# Mutational analysis of a minibinder designed against SepF

The target is cell division protein SepF from the Terrabacteria group.

Target sequence: MFGKRKKQERKIGSAFDRLLNYTFKKDEDMNTQLLDLADIVINNRPLLANFEEIASIGEVNHAISFLSGVVYALDGSVYRLGDETRLFATGKAFEDGTLKKYIKDFGIDE

Starting binder sequence: DEEEDLKEIRRLLREALELLLEFVRTGDIEYLYEVKDIAKEAEEVIKDIGGTVDDDYFDDFISGDRSIIPKLAKGFRYMIEIANDLLEEAEEED

Co-folded model of the target and the binder:
Amino acid sequence: MFGKRKKQERKIGSAFDRLLNYTFKKDEDMNTQLLDLADIVINNRPLLANFEEIASIGEVNHAISFLSGVVYALDGSVYRLGDETRLFATGKAFEDGTLKKYIKDFGIDE
Amino acid sequence: DEEEDLKEIRRLLREALELLLEFVRTGDIEYLYEVKDIAKEAEEVIKDIGGTVDDDYFDDFISGDRSIIPKLAKGFRYMIEIANDLLEEAEEED
Repeated sequence: MFGKRKKQERKIGSAFDRLLNYTFKKDEDMNTQLLDLADIVINNRPLLANFEEIASIGEVNHAISFLSGVVYALDGSVYRLGDETRLFATGKAFEDGTLKKYIKDFGIDE
Repeated sequence: DEEEDLKEIRRLLREALELLLEFVRTGDIEYLYEVKDIAKEAEEVIKDIGGTVDDDYFDDFISGDRSIIPKLAKGFRYMIEIANDLLEEAEEED
């Protein structure tokens, strides 16, 4: 793990560089999407989730609450970046500071 | 001790999540029953501490002293709902 030569999966990109931008699809099963995303998030890859295609506010709240529980269990946080957009990241994903810079530099609502 | 209870709740939530994802990888519905068992254990710890997660609460600051317990409780509840949905789907395939 602490090898100095192989940067391929450990040091190539910051947390911001590894960020997954995902738009939930209305014609796909919500629980399948949530479980796929949870697997990504627990491996400390930040998730920028967009809910613009999901008409049901109950489904959106369910999805946000589930993913929030995942990141909170791993000392993480959730940020509202727009009406239909949330950033989910574990505490470990926040450690290099690049996500906080993104949030501050581009602001909420941008 | 509330700090020890919080550590236990987080451990149980991680375990439940790993089991849920193991169901996704294997298709073995026994993992879904294990998720529900773990979540019930965690709910009993959470009830001793109390609290309801506010759906509109998305604090992006590391503020330190804010209670995380209502947020964890809500996470567990929705994991149980997902597990129940998946079990219902498995029963309909019979």

All structures are models, and the binding effects estimated from them have not been tested experimentally.

## Step 1: Asp60→Trp, Ile62→Gln, Ile82→Tyr

Together, these mutations are predicted to weaken binding. Binder positions 60 and 62 lie in a loop with no stable target contact, whereas Ile82 in helix 3 rests against SepF Asn31, Leu35 and Phe66. Tyrosine may be too bulky there, but the mutant cannot be placed reliably on the target, so the cause is uncertain. The starting design remains the template, the best design so far and the basis for the next step.

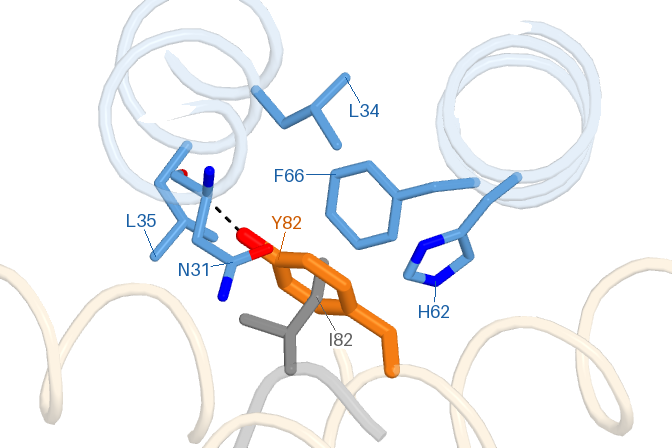
Ile82→Tyr, with the old side chain in gray, the new one in orange, and target Asn31, Leu34, Leu35, His62 and Phe66 in blue. Each close-up shows one of several predicted models, with close polar atoms joined by dashes; the text goes by what most predictions agree on, which may be fewer bonds.

## Step 2: Glu15→Lys, Tyr78→Ala

Computed binding goes up sharply with this pair. In helix 3, Tyr78 lies against target His62, Ser65 and Phe66. Alanine keeps the latter two contacts, and binder Glu81 gains a hydrogen bond to target His62. Removing the ring plausibly lets the helix settle more closely against SepF. Position 15 in helix 1 has no lasting contact before or after, so Ala78 is the likelier contributor, although its effect is not isolated. Both mutations enter the template.

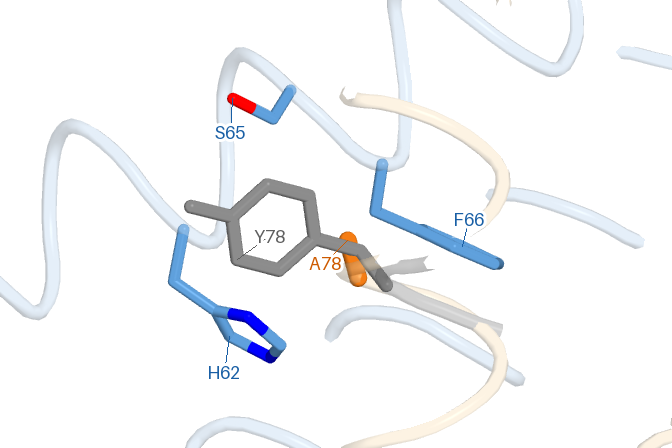
Tyr78→Ala beside target His62, Ser65 and Phe66.

## Step 3: Leu21→Met, Val24→Ile, Ala78→Gln

This combination is expected to reduce affinity greatly. In the template, Leu21 and Val24 of helix 1 meet target Ile42 and Leu35, respectively, while Ala78 sits against target Ser65 and Phe66. Each replacement is longer or bulkier, and glutamine also brings a polar amide. Crowding is a reasonable inference, but there is no dependable model of the complex to confirm it. The template is unchanged.

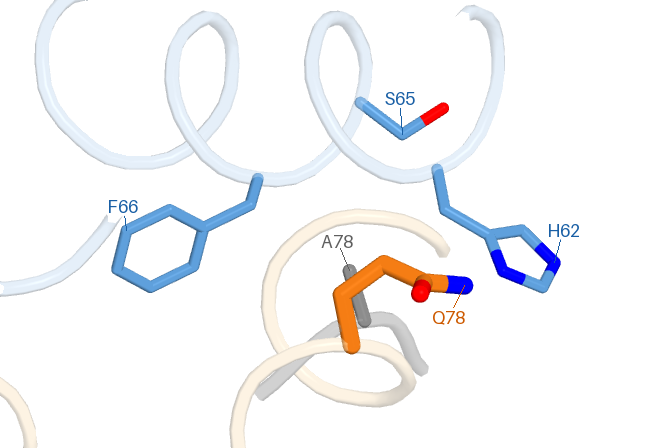
Ala78→Gln with target His62, Ser65 and Phe66.

## Step 4: Arg10→His, Leu21→Ala, Phe61→Tyr

These changes are predicted to be very harmful. Arg10 in helix 1 forms a salt bridge with target Asp75, whereas the shorter, mostly neutral histidine only grazes that region. Ala21 loses leucine's contact with target Ile42, and loop position 61 stays off the interface. The binder shifts, and its Arg14 pairs with Asp75 instead, apparently without making up for the losses. None of the mutations is kept.

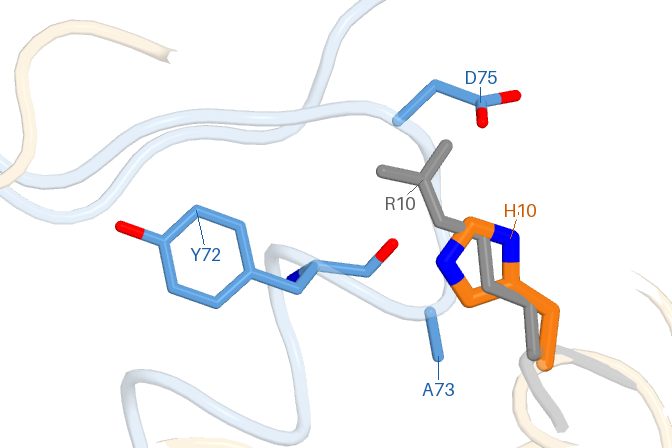
Arg10→His near target Tyr72, Ala73 and Asp75.

## Step 5: Leu72→Asn, Ala78→Ser, Ile82→Val

With these helix 3 mutations, computed binding drops steeply. Binder Leu72 packs against target Tyr72, which asparagine hardly reaches. Ser78 keeps alanine's contacts and adds a hydrogen bond to the backbone of target His62, while Val82 loses touch with that histidine. Binder Leu20 also separates from target Leu35. Reduced nonpolar packing, notably on the tyrosine ring, may explain the decline, but no single mutation can be blamed. The template stands.

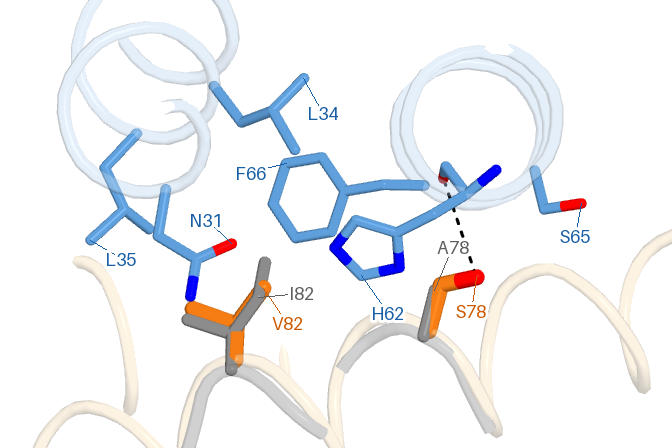
Ile82→Val and Ala78→Ser among target Asn31, Leu35, His62, Ser65 and Phe66.

## Step 6: Leu13→Ile, Leu17→Met, Lys74→Gln

This set is expected to hurt binding. In helix 1, Leu13 covers target Gly69 and Ala73, but isoleucine reaches only Ala73. Met17 retains target Val70 and adds Phe66, while binder position 74 still just brushes target Ser65. Glycine leaves a hollow in a helix surface, and leucine may fill it better than isoleucine, which branches nearer the backbone. The mutations are dropped.

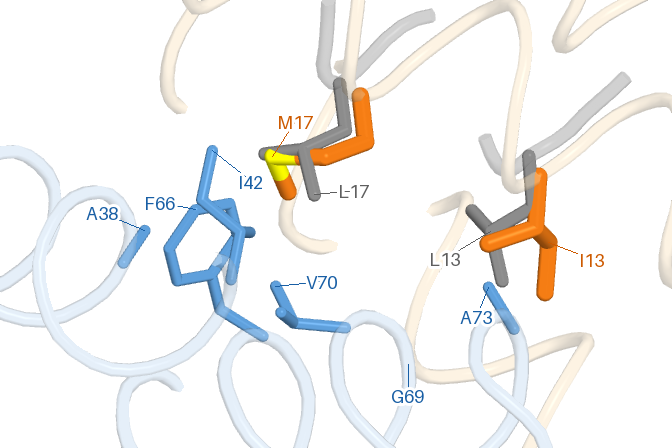
Leu17→Met and Leu13→Ile with target Phe66, Gly69, Val70 and Ala73.

## Step 7: Leu13→Ile, Leu21→Ile, Asp85→Leu

Predicted affinity falls with these three mutations. Ile13 again loses target Gly69, and Ile21 contacts the acidic target Asp39 in place of the nonpolar Ile42. In helix 3, Leu85 cannot reproduce the hydrogen bond from Asp85 to target Asn31. Any of these changes could be costly. The repeated loss at Gly69 casts suspicion on Ile13 without isolating it, and the template is retained.

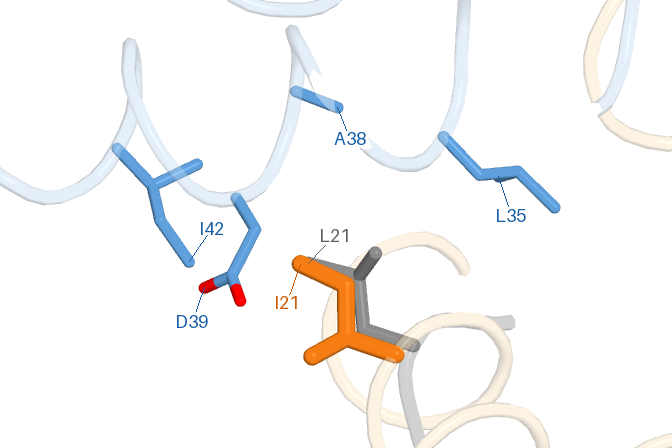
Leu21→Ile beside target Leu35, Ala38, Asp39 and Ile42.

## Step 8: Arg10→Trp, Arg14→Ser, Leu17→Tyr

These helix 1 substitutions are predicted to weaken binding severely. In the template, Arg10 pairs with target Asp75, Arg14 hydrogen-bonds to the backbone of target Ala73, and Leu17 rests on target Val70. The mutations remove both positive charges and put a large ring at an aliphatic contact. Either could disrupt the interface, but the mutant has no well-defined bound position to inspect. It is not carried forward.

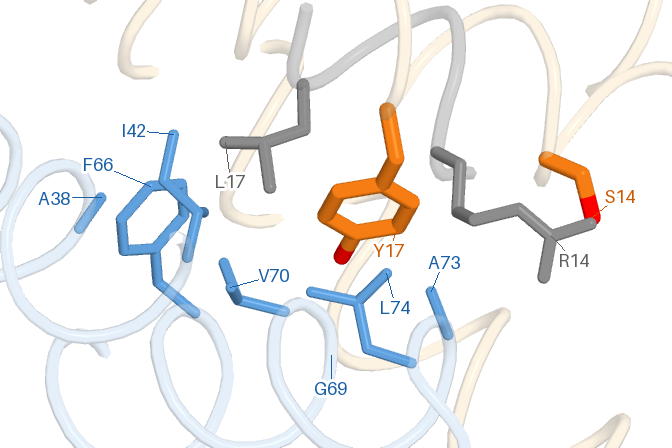
Leu17→Tyr and Arg14→Ser near target Phe66, Val70, Ala73 and Leu74.

## Step 9: Lys71→Glu, Leu72→Met, Glu81→Lys

This helix 3 combination is expected to enhance affinity. Glu71 and Met72 both lie against target Tyr72, as their predecessors do. Unlike the asparagine of step 5, methionine offers the ring a long nonpolar side chain. Lys81 stays against target His62 but lacks glutamate's hydrogen bond, and binder Arg10 gains contact with target Ala73. These small differences do not clearly explain the gain. All three mutations join the template.

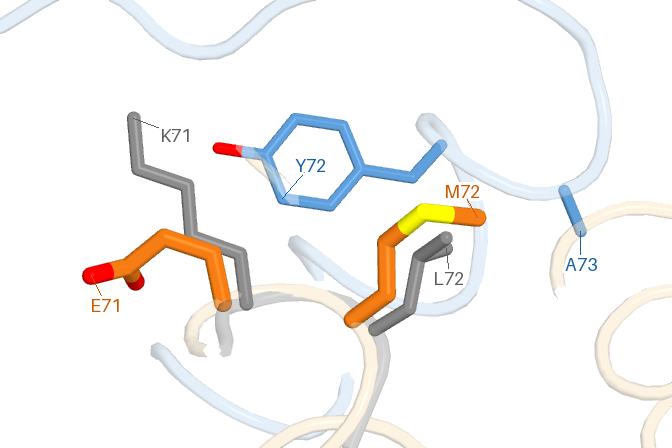
Lys71→Glu and Leu72→Met with target Tyr72 and Ala73.

## Step 10: Glu71→Met, Ala78→Leu, Met79→His

Computed binding goes down markedly for this variant. Glu71 contacts target Tyr72 in the template, Ala78 fits against target Ser65 and Phe66, and Met79 covers target Phe66, Gly69 and Val70. No reliable complex emerges for the mutant. Leucine may overfill position 78, consistent with the tyrosine and glutamine results, and polar histidine may suit the nonpolar patch poorly. The template stays as it is.

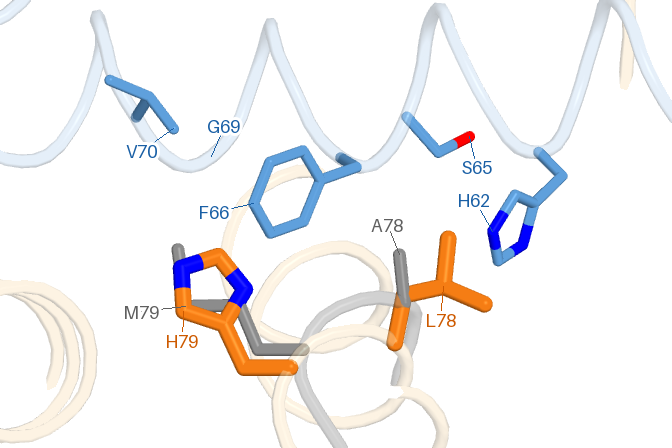
Ala78→Leu and Met79→His beside target His62, Ser65, Phe66, Gly69 and Val70.

## Step 11: Asp56→Glu, Met79→Phe, Asp94→Ser

These mutations are predicted to be helpful. Phe79 occupies the same patch as methionine, formed by target Phe66, Gly69 and Val70, and binder Ile82 gains contact with target Leu34. A rigid aromatic ring may fill the space over the glycine more completely. Loop positions 56 and 94 make no persistent contact in either form, which points to Phe79 without proving its role. The template takes all three.

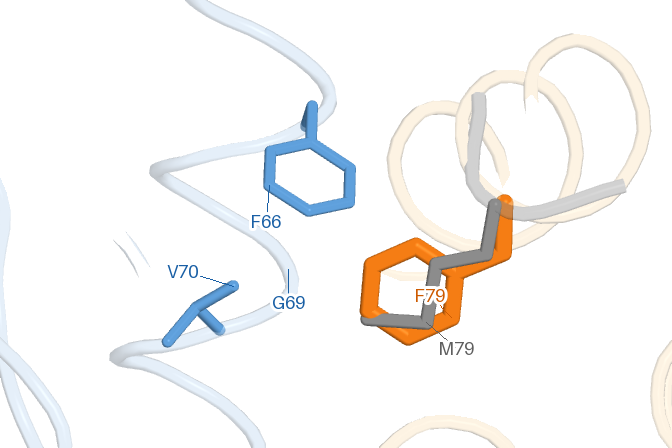
Met79→Phe with target Phe66, Gly69 and Val70.

## Step 12: Glu43→Leu, Lys74→Asp, Ile82→Val

Binding is predicted to strengthen with this set. Val82 keeps target Asn31 and Phe66 but gives up Leu34, Leu35 and His62. Asp74, like lysine, only skims target Ser65, and position 43 in helix 2 remains outside the interface. The contacts do not account for the improvement. Valine is evidently acceptable in this background, suggesting that the other mutations matter more in step 5. This variant becomes the template.

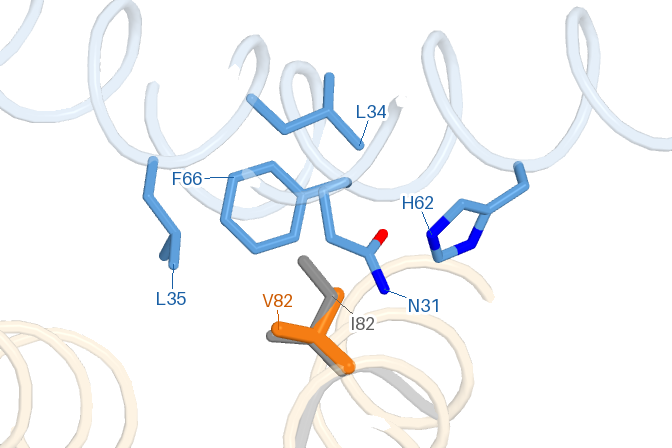
Ile82→Val among target Asn31, Leu34, Leu35, His62 and Phe66.

## Step 13: Leu17→Arg, Leu20→Lys, Phe79→Asp

These substitutions are expected to hurt badly. The original residues together cover target Leu35, Phe66, Gly69 and Val70. The mutant binds differently in the model: Arg17 forms a salt bridge with target Glu52, Lys20 meets target Phe106, and Asp79 has no stable partner. The cost of burying charges against a nonpolar surface probably displaces the binder. The mutations are discarded.

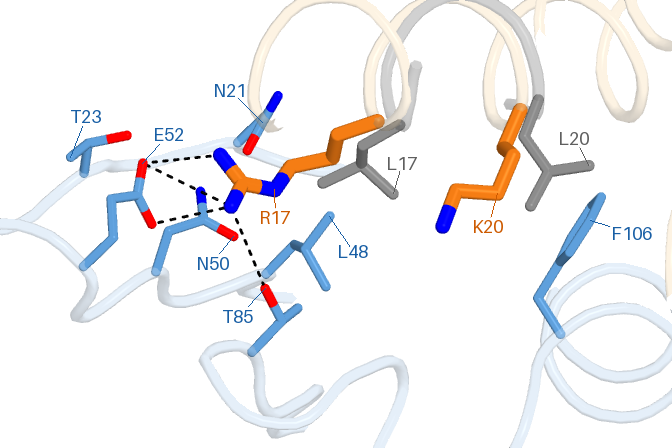
Leu17→Arg and Leu20→Lys near target Leu48, Asn50, Glu52, Thr85 and Phe106, with the old binder superimposed on the new pose.

## Step 14: Asp85→Glu, Glu93→Ala

Computed binding is essentially unchanged by this pair. Glu85 preserves the hydrogen bond that aspartate makes to target Asn31, suggesting that either length of acidic side chain serves. Position 93, at the end of helix 3, engages the target in neither form. The template keeps Asp85 and Glu93.

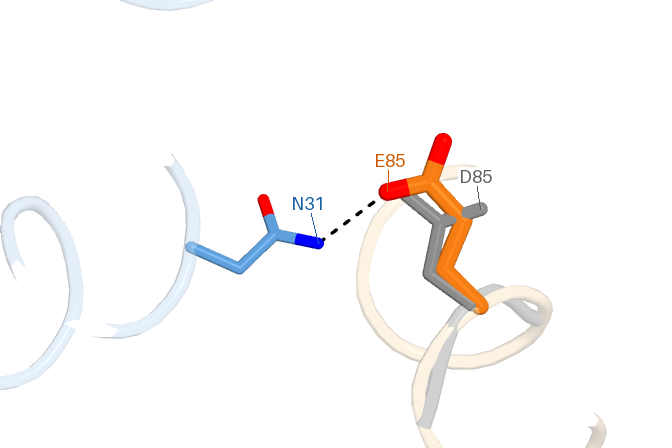
Asp85→Glu beside target Asn31.

## Step 15: Glu34→Gln, Asp54→Asn, Asp85→Glu

This combination is predicted to be harmless, with no clear benefit. Glu85 again hydrogen-bonds to target Asn31. The other mutations neutralize acidic residues in binder helix 2 and a loop, neither in steady contact with SepF, so those charges appear to matter little. None is adopted.

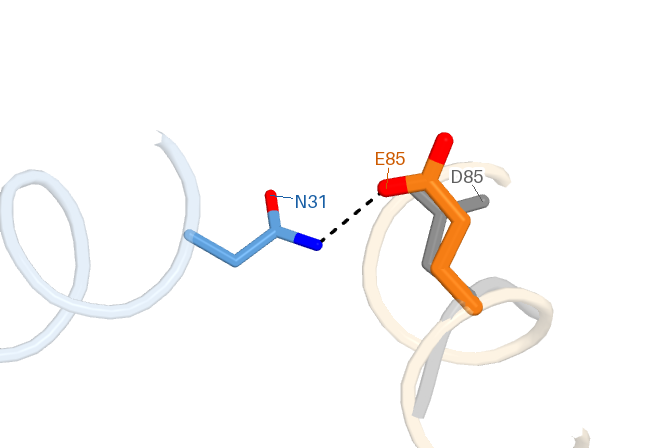
Asp85→Glu with target Asn31.

## Step 16: Phe58→Leu, Ser67→Lys, Ile68→Leu

Expected affinity stays about level with these changes. In helix 3, Leu68 takes over isoleucine's contact with target Tyr72, so the ring seems to accept either aliphatic shape. Loop positions 58 and 67 have no regular target partner, and binder Arg10 loses its packing against target Ala73 without evident cost. The template is not updated.

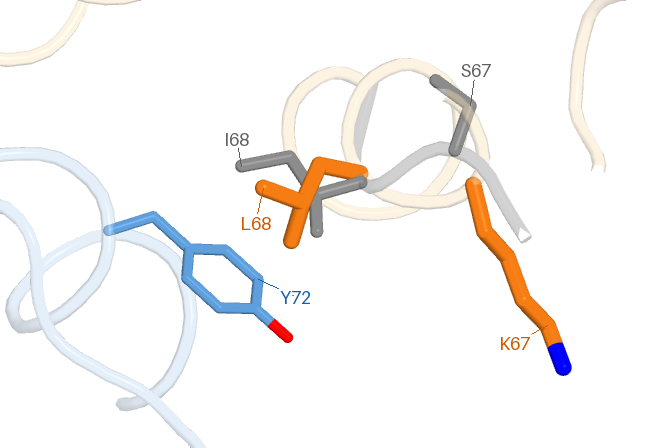
Ile68→Leu and Ser67→Lys with target Tyr72.

## Step 17: Gly64→Lys, Ser67→Lys

The two lysines are expected neither to help nor to hurt. Both sit in a binder loop, with no sustained target contact before or after mutation. The added positive charges probably remain in solvent, and they are not carried forward.

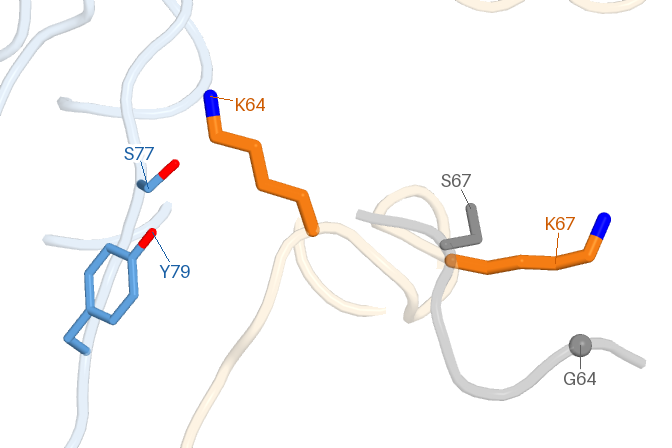
Gly64→Lys and Ser67→Lys with target Ser77 and Tyr79, with the old binder overlaid on the new pose.

## Step 18: Arg14→Lys, Lys36→Phe

Little change in binding is predicted for this pair. In the template, Arg14 hydrogen-bonds to the backbone of target Ala73 and forms a salt bridge with target Asp75. Lysine instead leans on target Leu74, while binder Val82 gains target Leu35. Position 36 in helix 2 stays off the interface. The new packing may offset the lost polar contacts, or those contacts may contribute little. The template is retained.

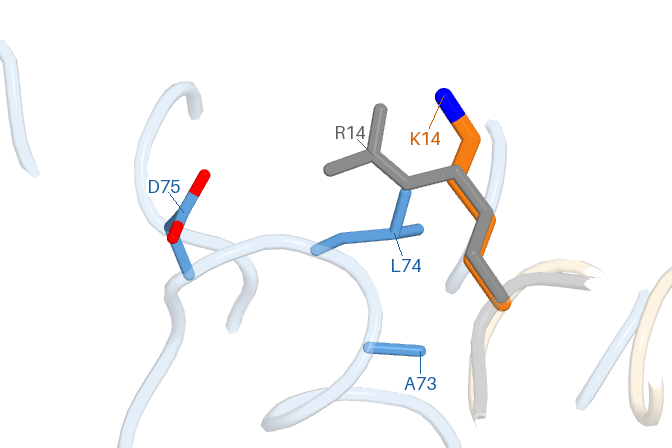
Arg14→Lys near target Ala73, Leu74 and Asp75.

## Final design and interface preferences

The best design is the template from step 12. It carries Glu15→Lys, Glu43→Leu, Asp56→Glu, Lys71→Glu, Leu72→Met, Lys74→Asp, Tyr78→Ala, Met79→Phe, Glu81→Lys, Ile82→Val and Asp94→Ser. Its computed binding is far stronger than that of the starting design, and its interface is modeled with confidence.

Final binder sequence: DEEEDLKEIRRLLRKALELLLEFVRTGDIEYLYEVKDIAKEALEVIKDIGGTVDDEYFDDFISGDRSIIPEMADGFRAFIKVANDLLEEAEEES

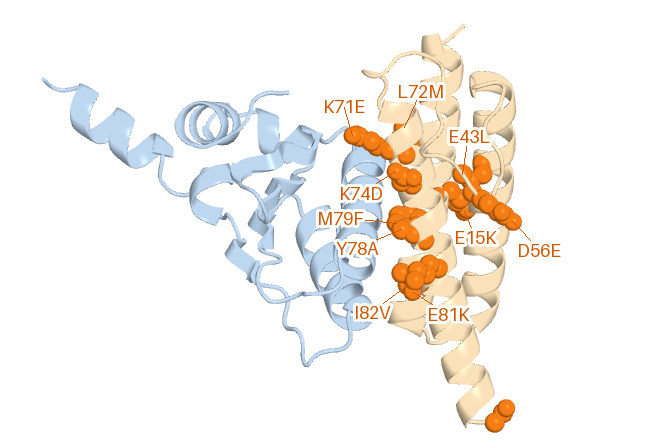
The final complex, with SepF in pale blue, the binder in pale orange, and side chains that differ from the start as orange spheres.

The predictions favor a nonpolar face built from binder helices 1 and 3. On helix 1, leucines 13, 17, 20 and 21 and Val24 cover target Leu35, Ile42, Phe66, Gly69, Val70 and Ala73. On helix 3, the preferred pattern is a small residue at 78, as in alanine, beside a large hydrophobic one at 79, as in phenylalanine, with valine or isoleucine at 82. Target Tyr72 is best met by nonpolar side chains at binder positions 68 and 72, joined in the final model by a hydrogen bond from Glu71.

Around this core, the favored designs pair Arg10 with target Asp75 and an acidic residue at 85 with target Asn31, while position 14 accepts arginine or lysine. Because the mutations come in groups, these individual preferences are inferences. On that basis, the predictions argue against larger side chains at 78, charged or polar residues at 17, 20, 72 and 79, isoleucine at 13, tyrosine at 82, and the loss of Arg10 or Leu21.